Nanobody design against a TfoX/Sxy family protein

The target is a TfoX/Sxy family protein from Actinomycetes, possibly a single domain of it: MGDDTADRIRAMLPVPWREKAMFGGLSFMVDDKMLLNVRRGGDLLVRVDPERSEKLVAEHGVAVAEMGAGRSMGPSWLTVPAEQFAGDEQLRVWLDEALAFNRQAVAHPRRRR

The starting nanobody, numbered sequentially along the chain rather than by an antibody scheme: EVQLVESGGGLVQPGGSLRLSCAASGRINSDYDVGWFRQAPGQEREFVALIKLRDGSTDYSDSAKGRFTISRDNAKNTVYLQMNSLKPEDTGVYFCAAGRTTSGENLYWGQGTQVTVSS

This is the structural model for those sequences.
Amino acid sequence: MGDDTADRIRAMLPVPWREKAMFGGLSFMVDDKMLLNVRRGGDLLVRVDPERSEKLVAEHGVAVAEMGAGRSMGPSWLTVPAEQFAGDEQLRVWLDEALAFNRQAVAHPRRRR
Amino acid sequence: EVQLVESGGGLVQPGGSLRLSCAASGRINSDYDVGWFRQAPGQEREFVALIKLRDGSTDYSDSAKGRFTISRDNAKNTVYLQMNSLKPEDTGVYFCAAGRTTSGENLYWGQGTQVTVSS
Repeated sequence: MGDDTADRIRAMLPVPWREKAMFGGLSFMVDDKMLLNVRRGGDLLVRVDPERSEKLVAEHGVAVAEMGAGRSMGPSWLTVPAEQFAGDEQLRVWLDEALAFNRQAVAHPRRRR
Repeated sequence: EVQLVESGGGLVQPGGSLRLSCAASGRINSDYDVGWFRQAPGQEREFVALIKLRDGSTDYSDSAKGRFTISRDNAKNTVYLQMNSLKPEDTGVYFCAAGRTTSGENLYWGQGTQVTVSS
């Protein structure tokens, strides 16, 4: 169940990553930061740009992840149900969101020539 | 339900040591993984260390390997992070998190404890 999703992600990621089994799921780590976690139940926990969170929630019908007792993990963390990445193009949308945010985590000058 | 409280943070000079504690109000047993994460101002939370309570196995970020040790004390229902050879880059709020291994249930997070490494 989660194995198929993990294989899809491995095939699609364009950057080096590490995998860590934690919290009952499989985390894909880029630069020691969690890109996403493939949950045991088949959902994704995805880290996104907090400024895009509200749009993504509204556009895709996903939810901000909870941190127990109904508390939010903050707007960067979305729970994405399996139907929202059933096709590879849908999964690529979520990977792209996560990767874009991951690349912005360190404030460095963009190249300009 | 599990409530987590971190303690042991403080101000320390580079090269120094601190031991952080994560005390749980509910029983954290073999069904849980427990981890430490840290967050510098303006940054996202970064993985530091993990212990799997079922078999005691551990994992560390590259920046933590060789300097930090995660451990547990079942009698005190507490997980520790021993931090040695501290660097200014280690400055941040340290959070512990716990999650059951059996489902996609919500993670439990503590409120954090501040660690400042400065001359």

All structures and binding effects described here are computational predictions, not measurements.

Introduced into this binder, E105F is a predicted improvement for binding. In CDR3, E105 contributes a backbone hydrogen bond to target R39, whereas F105 lays its ring against target R39 and L45. The aromatic side chain probably helps by covering nonpolar surface that a carboxylate suits poorly. Elsewhere, binder K52 gains contact with target A21, and binder N106 stops resting against target E66. This mutant becomes the parent sequence, the design on which further mutations are made.

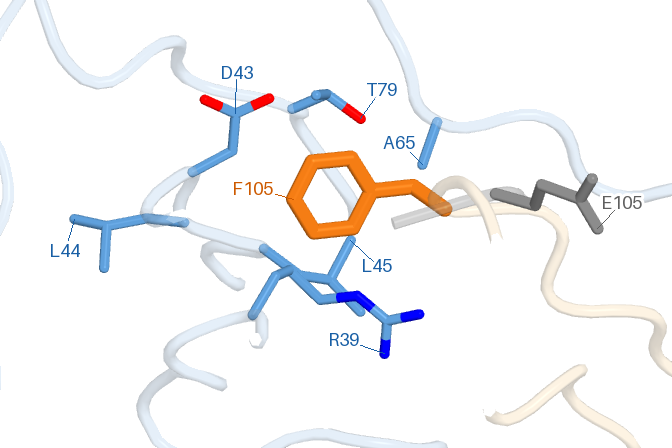
E105F near target R39 and L45, with the old binder laid onto the new pose, the old side chain gray, the new one orange and target residues blue. Here and below, any dashes link polar atoms that lie close in one sampled model; only those that persist from model to model count as bonds in the text.

The D33P mutant's predicted engagement with the target fades sharply. D33, in CDR1, lies against target F23 and hydrogen bonds to its backbone. The model cannot place the mutant reliably. Proline has no side-chain group to make that bond and also constrains the loop, and either could account for the loss.

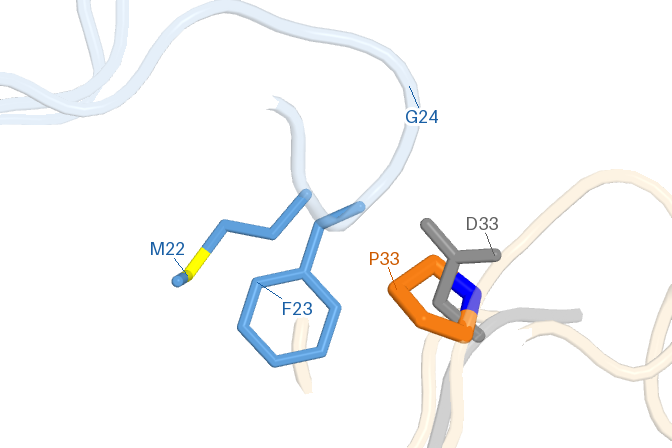
D33P near target M22, F23 and G24, with the mutant laid onto the earlier design's pose.

By the model's reckoning, the L107F mutant is about as good a binder as the parent sequence. L107, in CDR3, touches target F23. Phenylalanine keeps that contact, reaches target L45 and makes a backbone hydrogen bond with target G68. Binder Q111 meets target R71, while binder S61 leaves target D32. The larger ring seems to fit without a net benefit, so leucine stays.

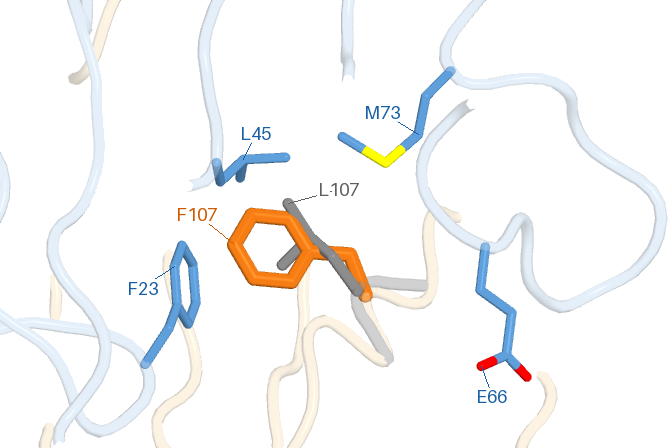
L107F near target F23, L45, E66 and M73.

Carrying L107Y, the binder is predicted to bind worse than the parent sequence. No dependable pose emerges to show what replaces the leucine's contact with target F23. Since phenylalanine is tolerated, the likely problem is tyrosine's hydroxyl, which needs extra room and a polar partner in a largely hydrophobic site.

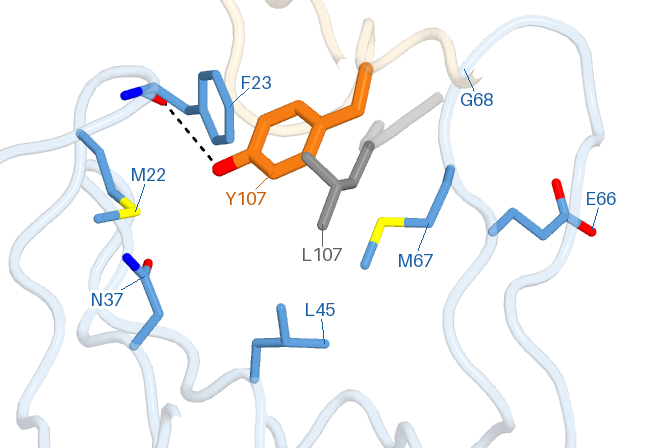
L107Y near target F23, N37, L45 and M67.

Against the parent sequence, the A97W mutant loses on predicted affinity. A97, at the base of CDR3, only grazes target F23, and the mutant's placement is uncertain. A light contact need not mean spare room, and the large indole may crowd either F23 or the nanobody's own neighboring residues.

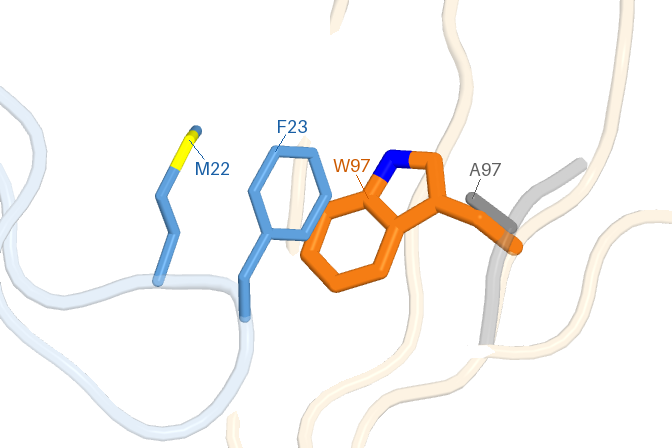
A97W near target M22 and F23.

Introduced together, F105S and L107I are a roughly neutral change for predicted binding. Serine gives up the ring's contacts with target R39 and L45 and makes a backbone hydrogen bond to R39, while binder G104 loses its own bond to that residue. Isoleucine keeps the contact with target F23 and adds one with R39. One mutation may offset the other, but neither is tested alone, and the pair is not kept.

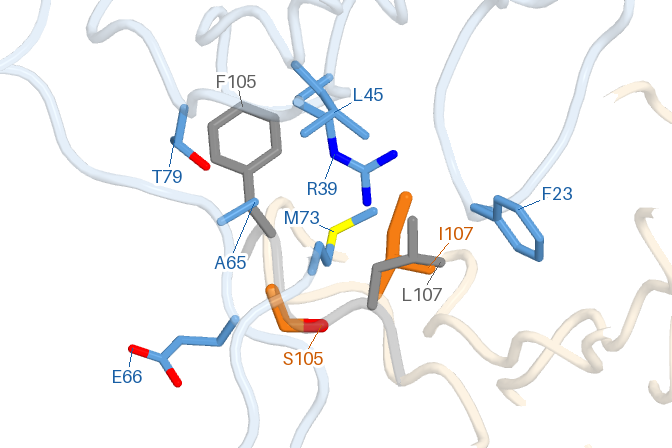
F105S and L107I near target F23, R39 and L45.

The T101Q mutant's engagement with the target likely weakens. T101, in CDR3, sits against target G24, and the model finds no convincing arrangement with glutamine there. A glycine offers little but backbone to lean on, which may suit a short, branched threonine better than a long, flexible amide.

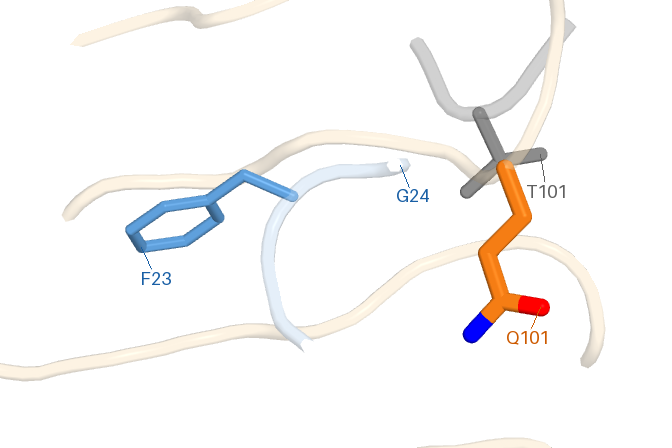
T101Q near target F23 and G24.

By the model's reckoning, the G35Q mutant is a far weaker binder than the parent sequence. G35, at the end of CDR1, is just within reach of target F23. The mutant has no trustworthy pose, but a plausible reading is that glycine leaves space for the target's ring and glutamine fills it.

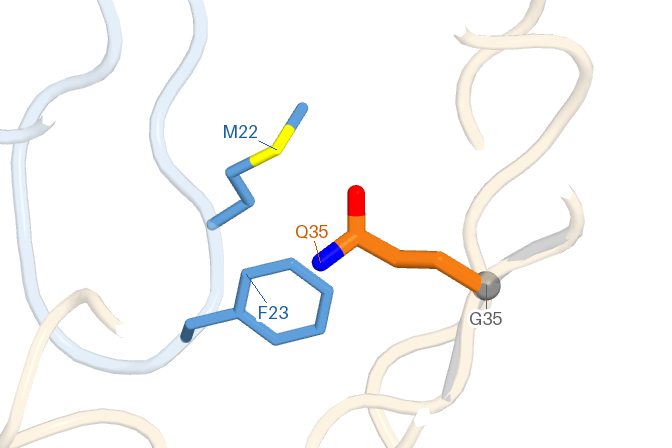
G35Q near target M22 and F23, with the mutant laid onto the earlier design's pose.

Carrying D59E and A97Y, the binder is expected to bind far worse than the parent sequence. D59, in CDR2, rests against target K20 and forms a salt bridge with it. Glutamate keeps the charge but lengthens the reach, while tyrosine puts bulk where A97 skims target F23. The mutant cannot be positioned with confidence. Crowding at 97 would agree with A97W, though the two effects cannot be separated.

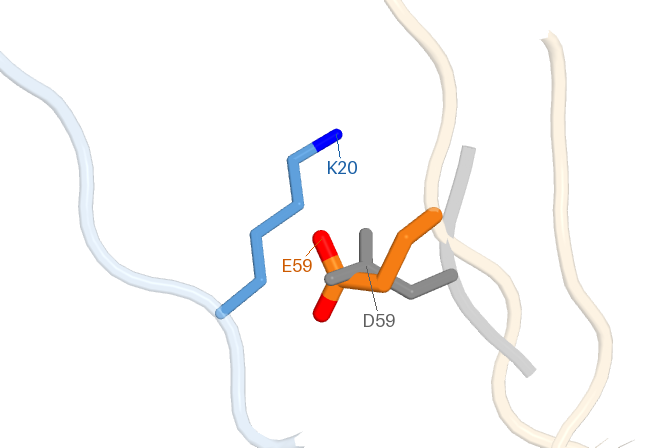
D59E, one mutation of the pair, near target K20.

Against the parent sequence, the K52E mutant falls behind on computed affinity. K52, in CDR2, touches target A21 and hydrogen bonds to its backbone. The new contacts are unresolved, but glutamate is shorter and cannot donate a hydrogen bond to a backbone carbonyl as lysine can, which may explain the drop.

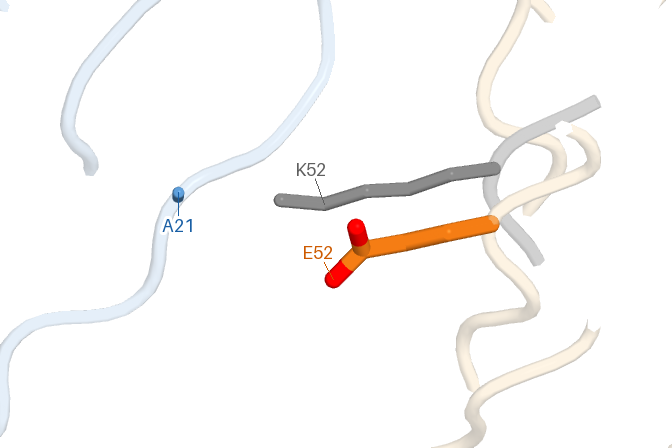
K52E near target A21.

Introduced into this binder, D33E is a predicted setback for binding. The model gives no firm pose in which to check the hydrogen bond and contact that D33 makes with target F23. The charge is unchanged, so the result suggests that reach matters, and that an extra methylene moves the carboxylate out of position.

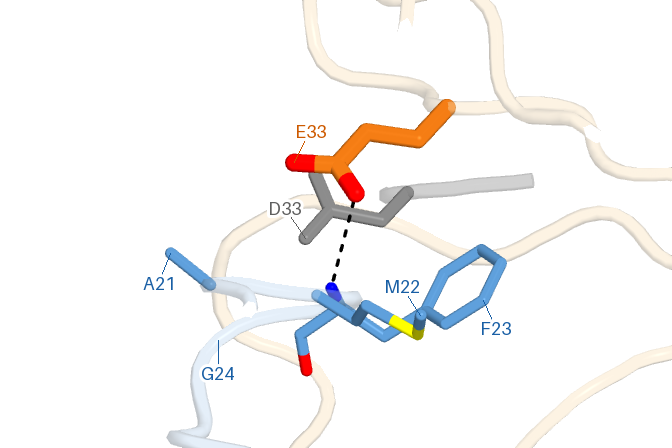
D33E near target A21, M22, F23 and G24.

With G104N and L107Y, the mutant's engagement with the target likely declines. In the parent sequence, the backbone of G104 in CDR3 bonds to target R39, and L107 meets target F23. The mutant's binding mode is unclear. Asparagine could restrict a turn that glycine allows, but L107Y is already unfavorable alone, so the loss says little about position 104.

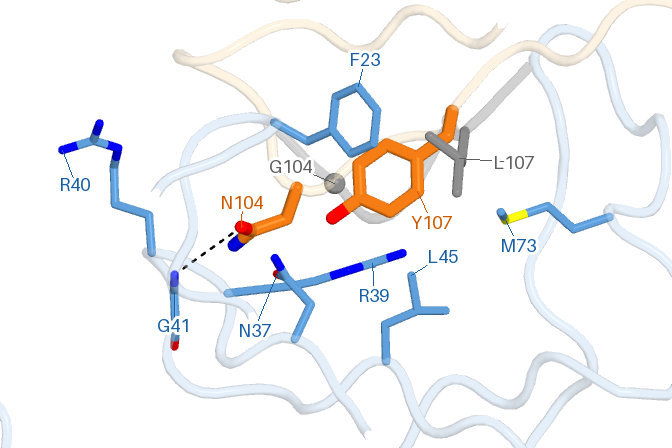
G104N and L107Y near target F23, N37, R39 and L45.

By the model's reckoning, the D33S mutant is a much weaker binder than the parent sequence. It yields no reliable complex. Serine can hydrogen bond, but it is uncharged and may be too short to reach the backbone of target F23. Together with D33P and D33E, this suggests that the site needs both the length and the carboxylate of aspartate.

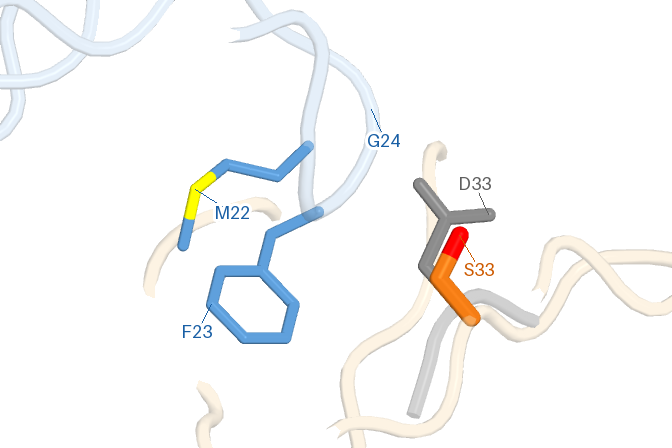
D33S near target M22, F23 and G24.

Carrying A98V and S103D, the binder is predicted to bind far better than the parent sequence. Both positions are in CDR3, and both stay at the margin of the interface, with 98 brushing target F23 and 103 brushing target R39. The listed contact changes lie elsewhere. In the binder's framework, E44 gains a hydrogen bond to target S76, E46 a salt bridge with target R47, and S63 a backbone hydrogen bond to target D32. Binder R45 loses its backbone bond to target R47, binder S61 leaves target D32, and binder F105 comes off target R39.

The mutated residues' own contacts do not explain so large a gain. Valine may steady the loop and aspartate may complement the positive charge of target R39, but neither can be credited alone. The double mutant becomes the parent sequence.

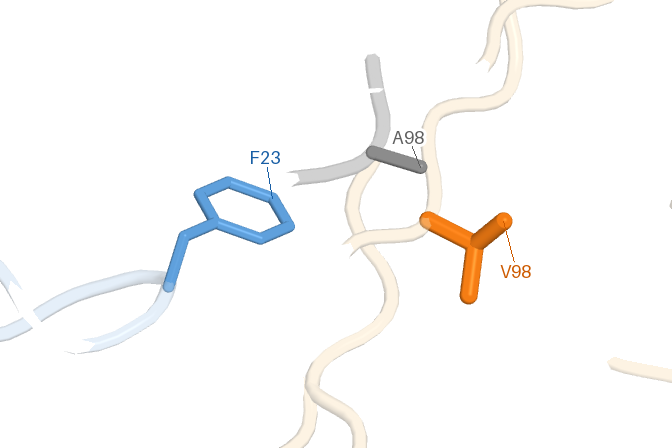
A98V, one mutation of the pair, near target F23.

Against this parent sequence, the F105A mutant loses heavily on predicted affinity. F105 now nestles among target M22, F23, M34, N37 and L45, and its backbone hydrogen bonds with that of F23. With alanine, the model settles on no pose, probably because a methyl group leaves this mostly hydrophobic pocket empty. Serine was tolerated here earlier, but alongside L107I and in a parent whose ring was less enclosed, so the need for the ring seems to depend on context.

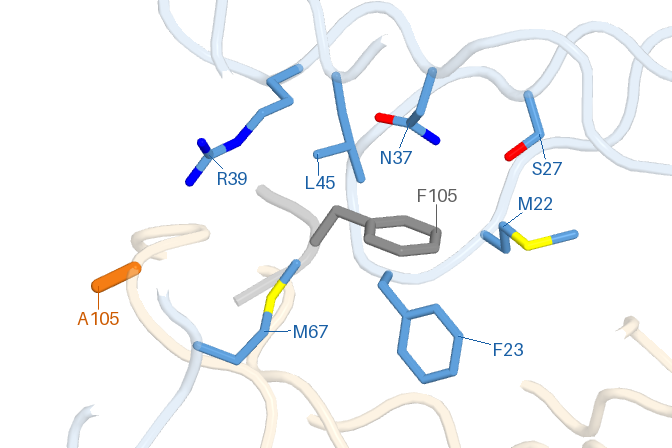
F105A near target M22, F23, N37 and L45, with the mutant laid onto the earlier design's pose.

Introduced together, G99S and L107V are a major setback for predicted binding. G99, in CDR3, lies at the edge of target F23, while L107 touches F23 and shares a backbone hydrogen bond with target G68. The mutant's contacts cannot be read reliably. Serine may crowd the loop or valine may fit less well, and the result does not distinguish them.

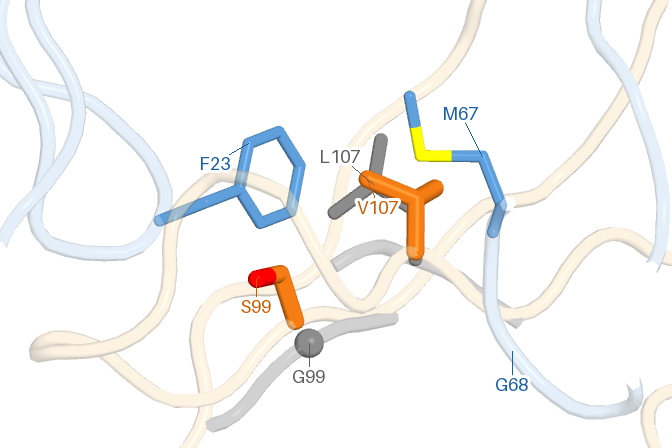
G99S and L107V near target F23, M67 and G68, with the mutant laid onto the earlier design's pose.

The L107P mutant's engagement with the target likely intensifies. Proline keeps the leucine's contact with target F23 and its backbone bond with target G68, and adds contact with target M67. Binder N106 also meets M67, and binder E46 bonds to the backbone of target M34. The backbone bond to target R39 passes from binder G104 to F105, and binder K52 loses its bond to target A21. Proline may hold CDR3 in a favorable shape while still offering a nonpolar surface. This mutant becomes the parent sequence.

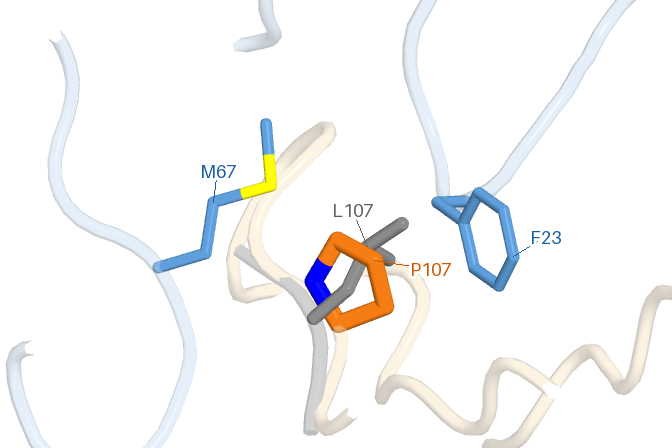
L107P near target F23 and M67.

By the model's reckoning, the mutant with D33Y and G99D is a far weaker binder than the parent sequence. Both positions border target F23, and no credible pose results. Tyrosine removes the carboxylate that bonds to the F23 backbone, while aspartate at 99 brings charge and bulk close to the ring. The other mutations at 33 suggest that D33Y could be enough to cause the loss, leaving the role of G99D open.

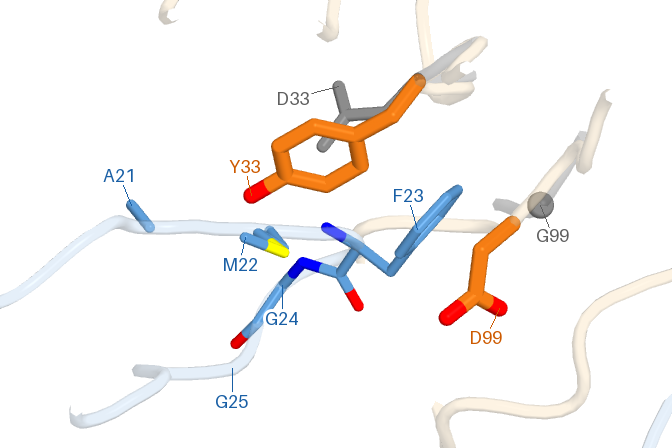
D33Y and G99D near target M22, F23 and G24, with the mutant laid onto the earlier design's pose.

Carrying D59T and Y108H, the binder is expected to bind much worse than the parent sequence. Threonine loses the salt bridge with target K20 and hardly reaches it. In CDR3, histidine keeps the tyrosine's contact with target G68 but not with A69. Binder F105 also loses its backbone bond with target F23, and binder N106 and P107 come away from target M67. A lost charge pair and a loosened CDR3 could both contribute, and neither mutation is isolated.

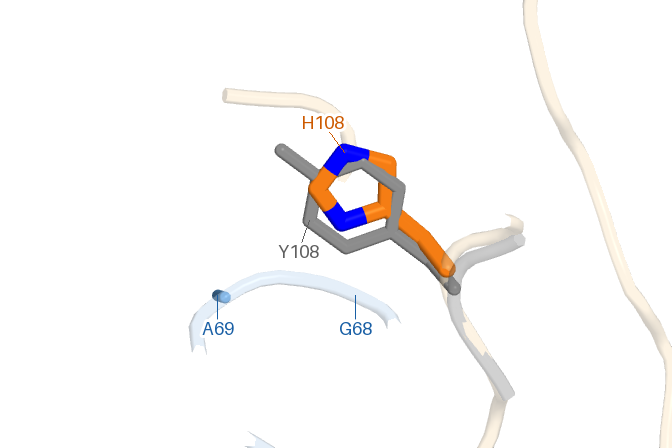
Y108H, one mutation of the pair, near target G68 and A69.

The best design overall carries A98V, S103D, E105F and L107P. It is predicted to bind far better than the starting nanobody, with a confidently modelled interface.

Its sequence is: EVQLVESGGGLVQPGGSLRLSCAASGRINSDYDVGWFRQAPGQEREFVALIKLRDGSTDYSDSAKGRFTISRDNAKNTVYLQMNSLKPEDTGVYFCAVGRTTDGFNPYWGQGTQVTVSS

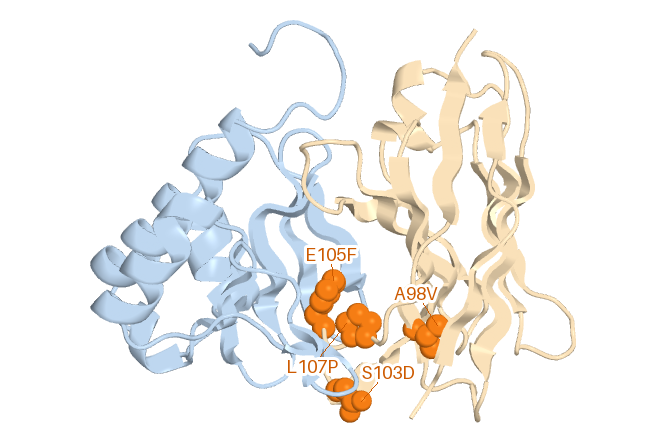
The whole final complex, with the target pale blue, the binder pale orange and the side chains that differ from the start shown as orange spheres.

The predictions favor a binder built around target F23 and the hydrophobic surface beside it. Binder F37, L50, T101, F105 and P107 surround F23, and D33 bonds to its backbone. Aspartate is preferred at 33 over every alternative tried. Position 105 favors an aromatic ring, which in the final design lies among target M22, F23, M34, N37, L45, M67 and W77. Position 107 accepts leucine or phenylalanine but does best with proline, next to target M67 and G68, and V98 and D103 are favored as a pair. Around this center, the modelled interface uses aromatic residues at binder 47, 108 and 109, and acidic ones at binder 46, 59 and 62 to pair with target R47, K20 and R18.

The predictions disfavor bulk at binder 35 and 97, glutamine at 101, a charge reversal at 52, tyrosine at 107 and emptying the pocket that F105 fills. They also give reason to keep binder D59, G99 and Y108, though these are changed only in double mutants.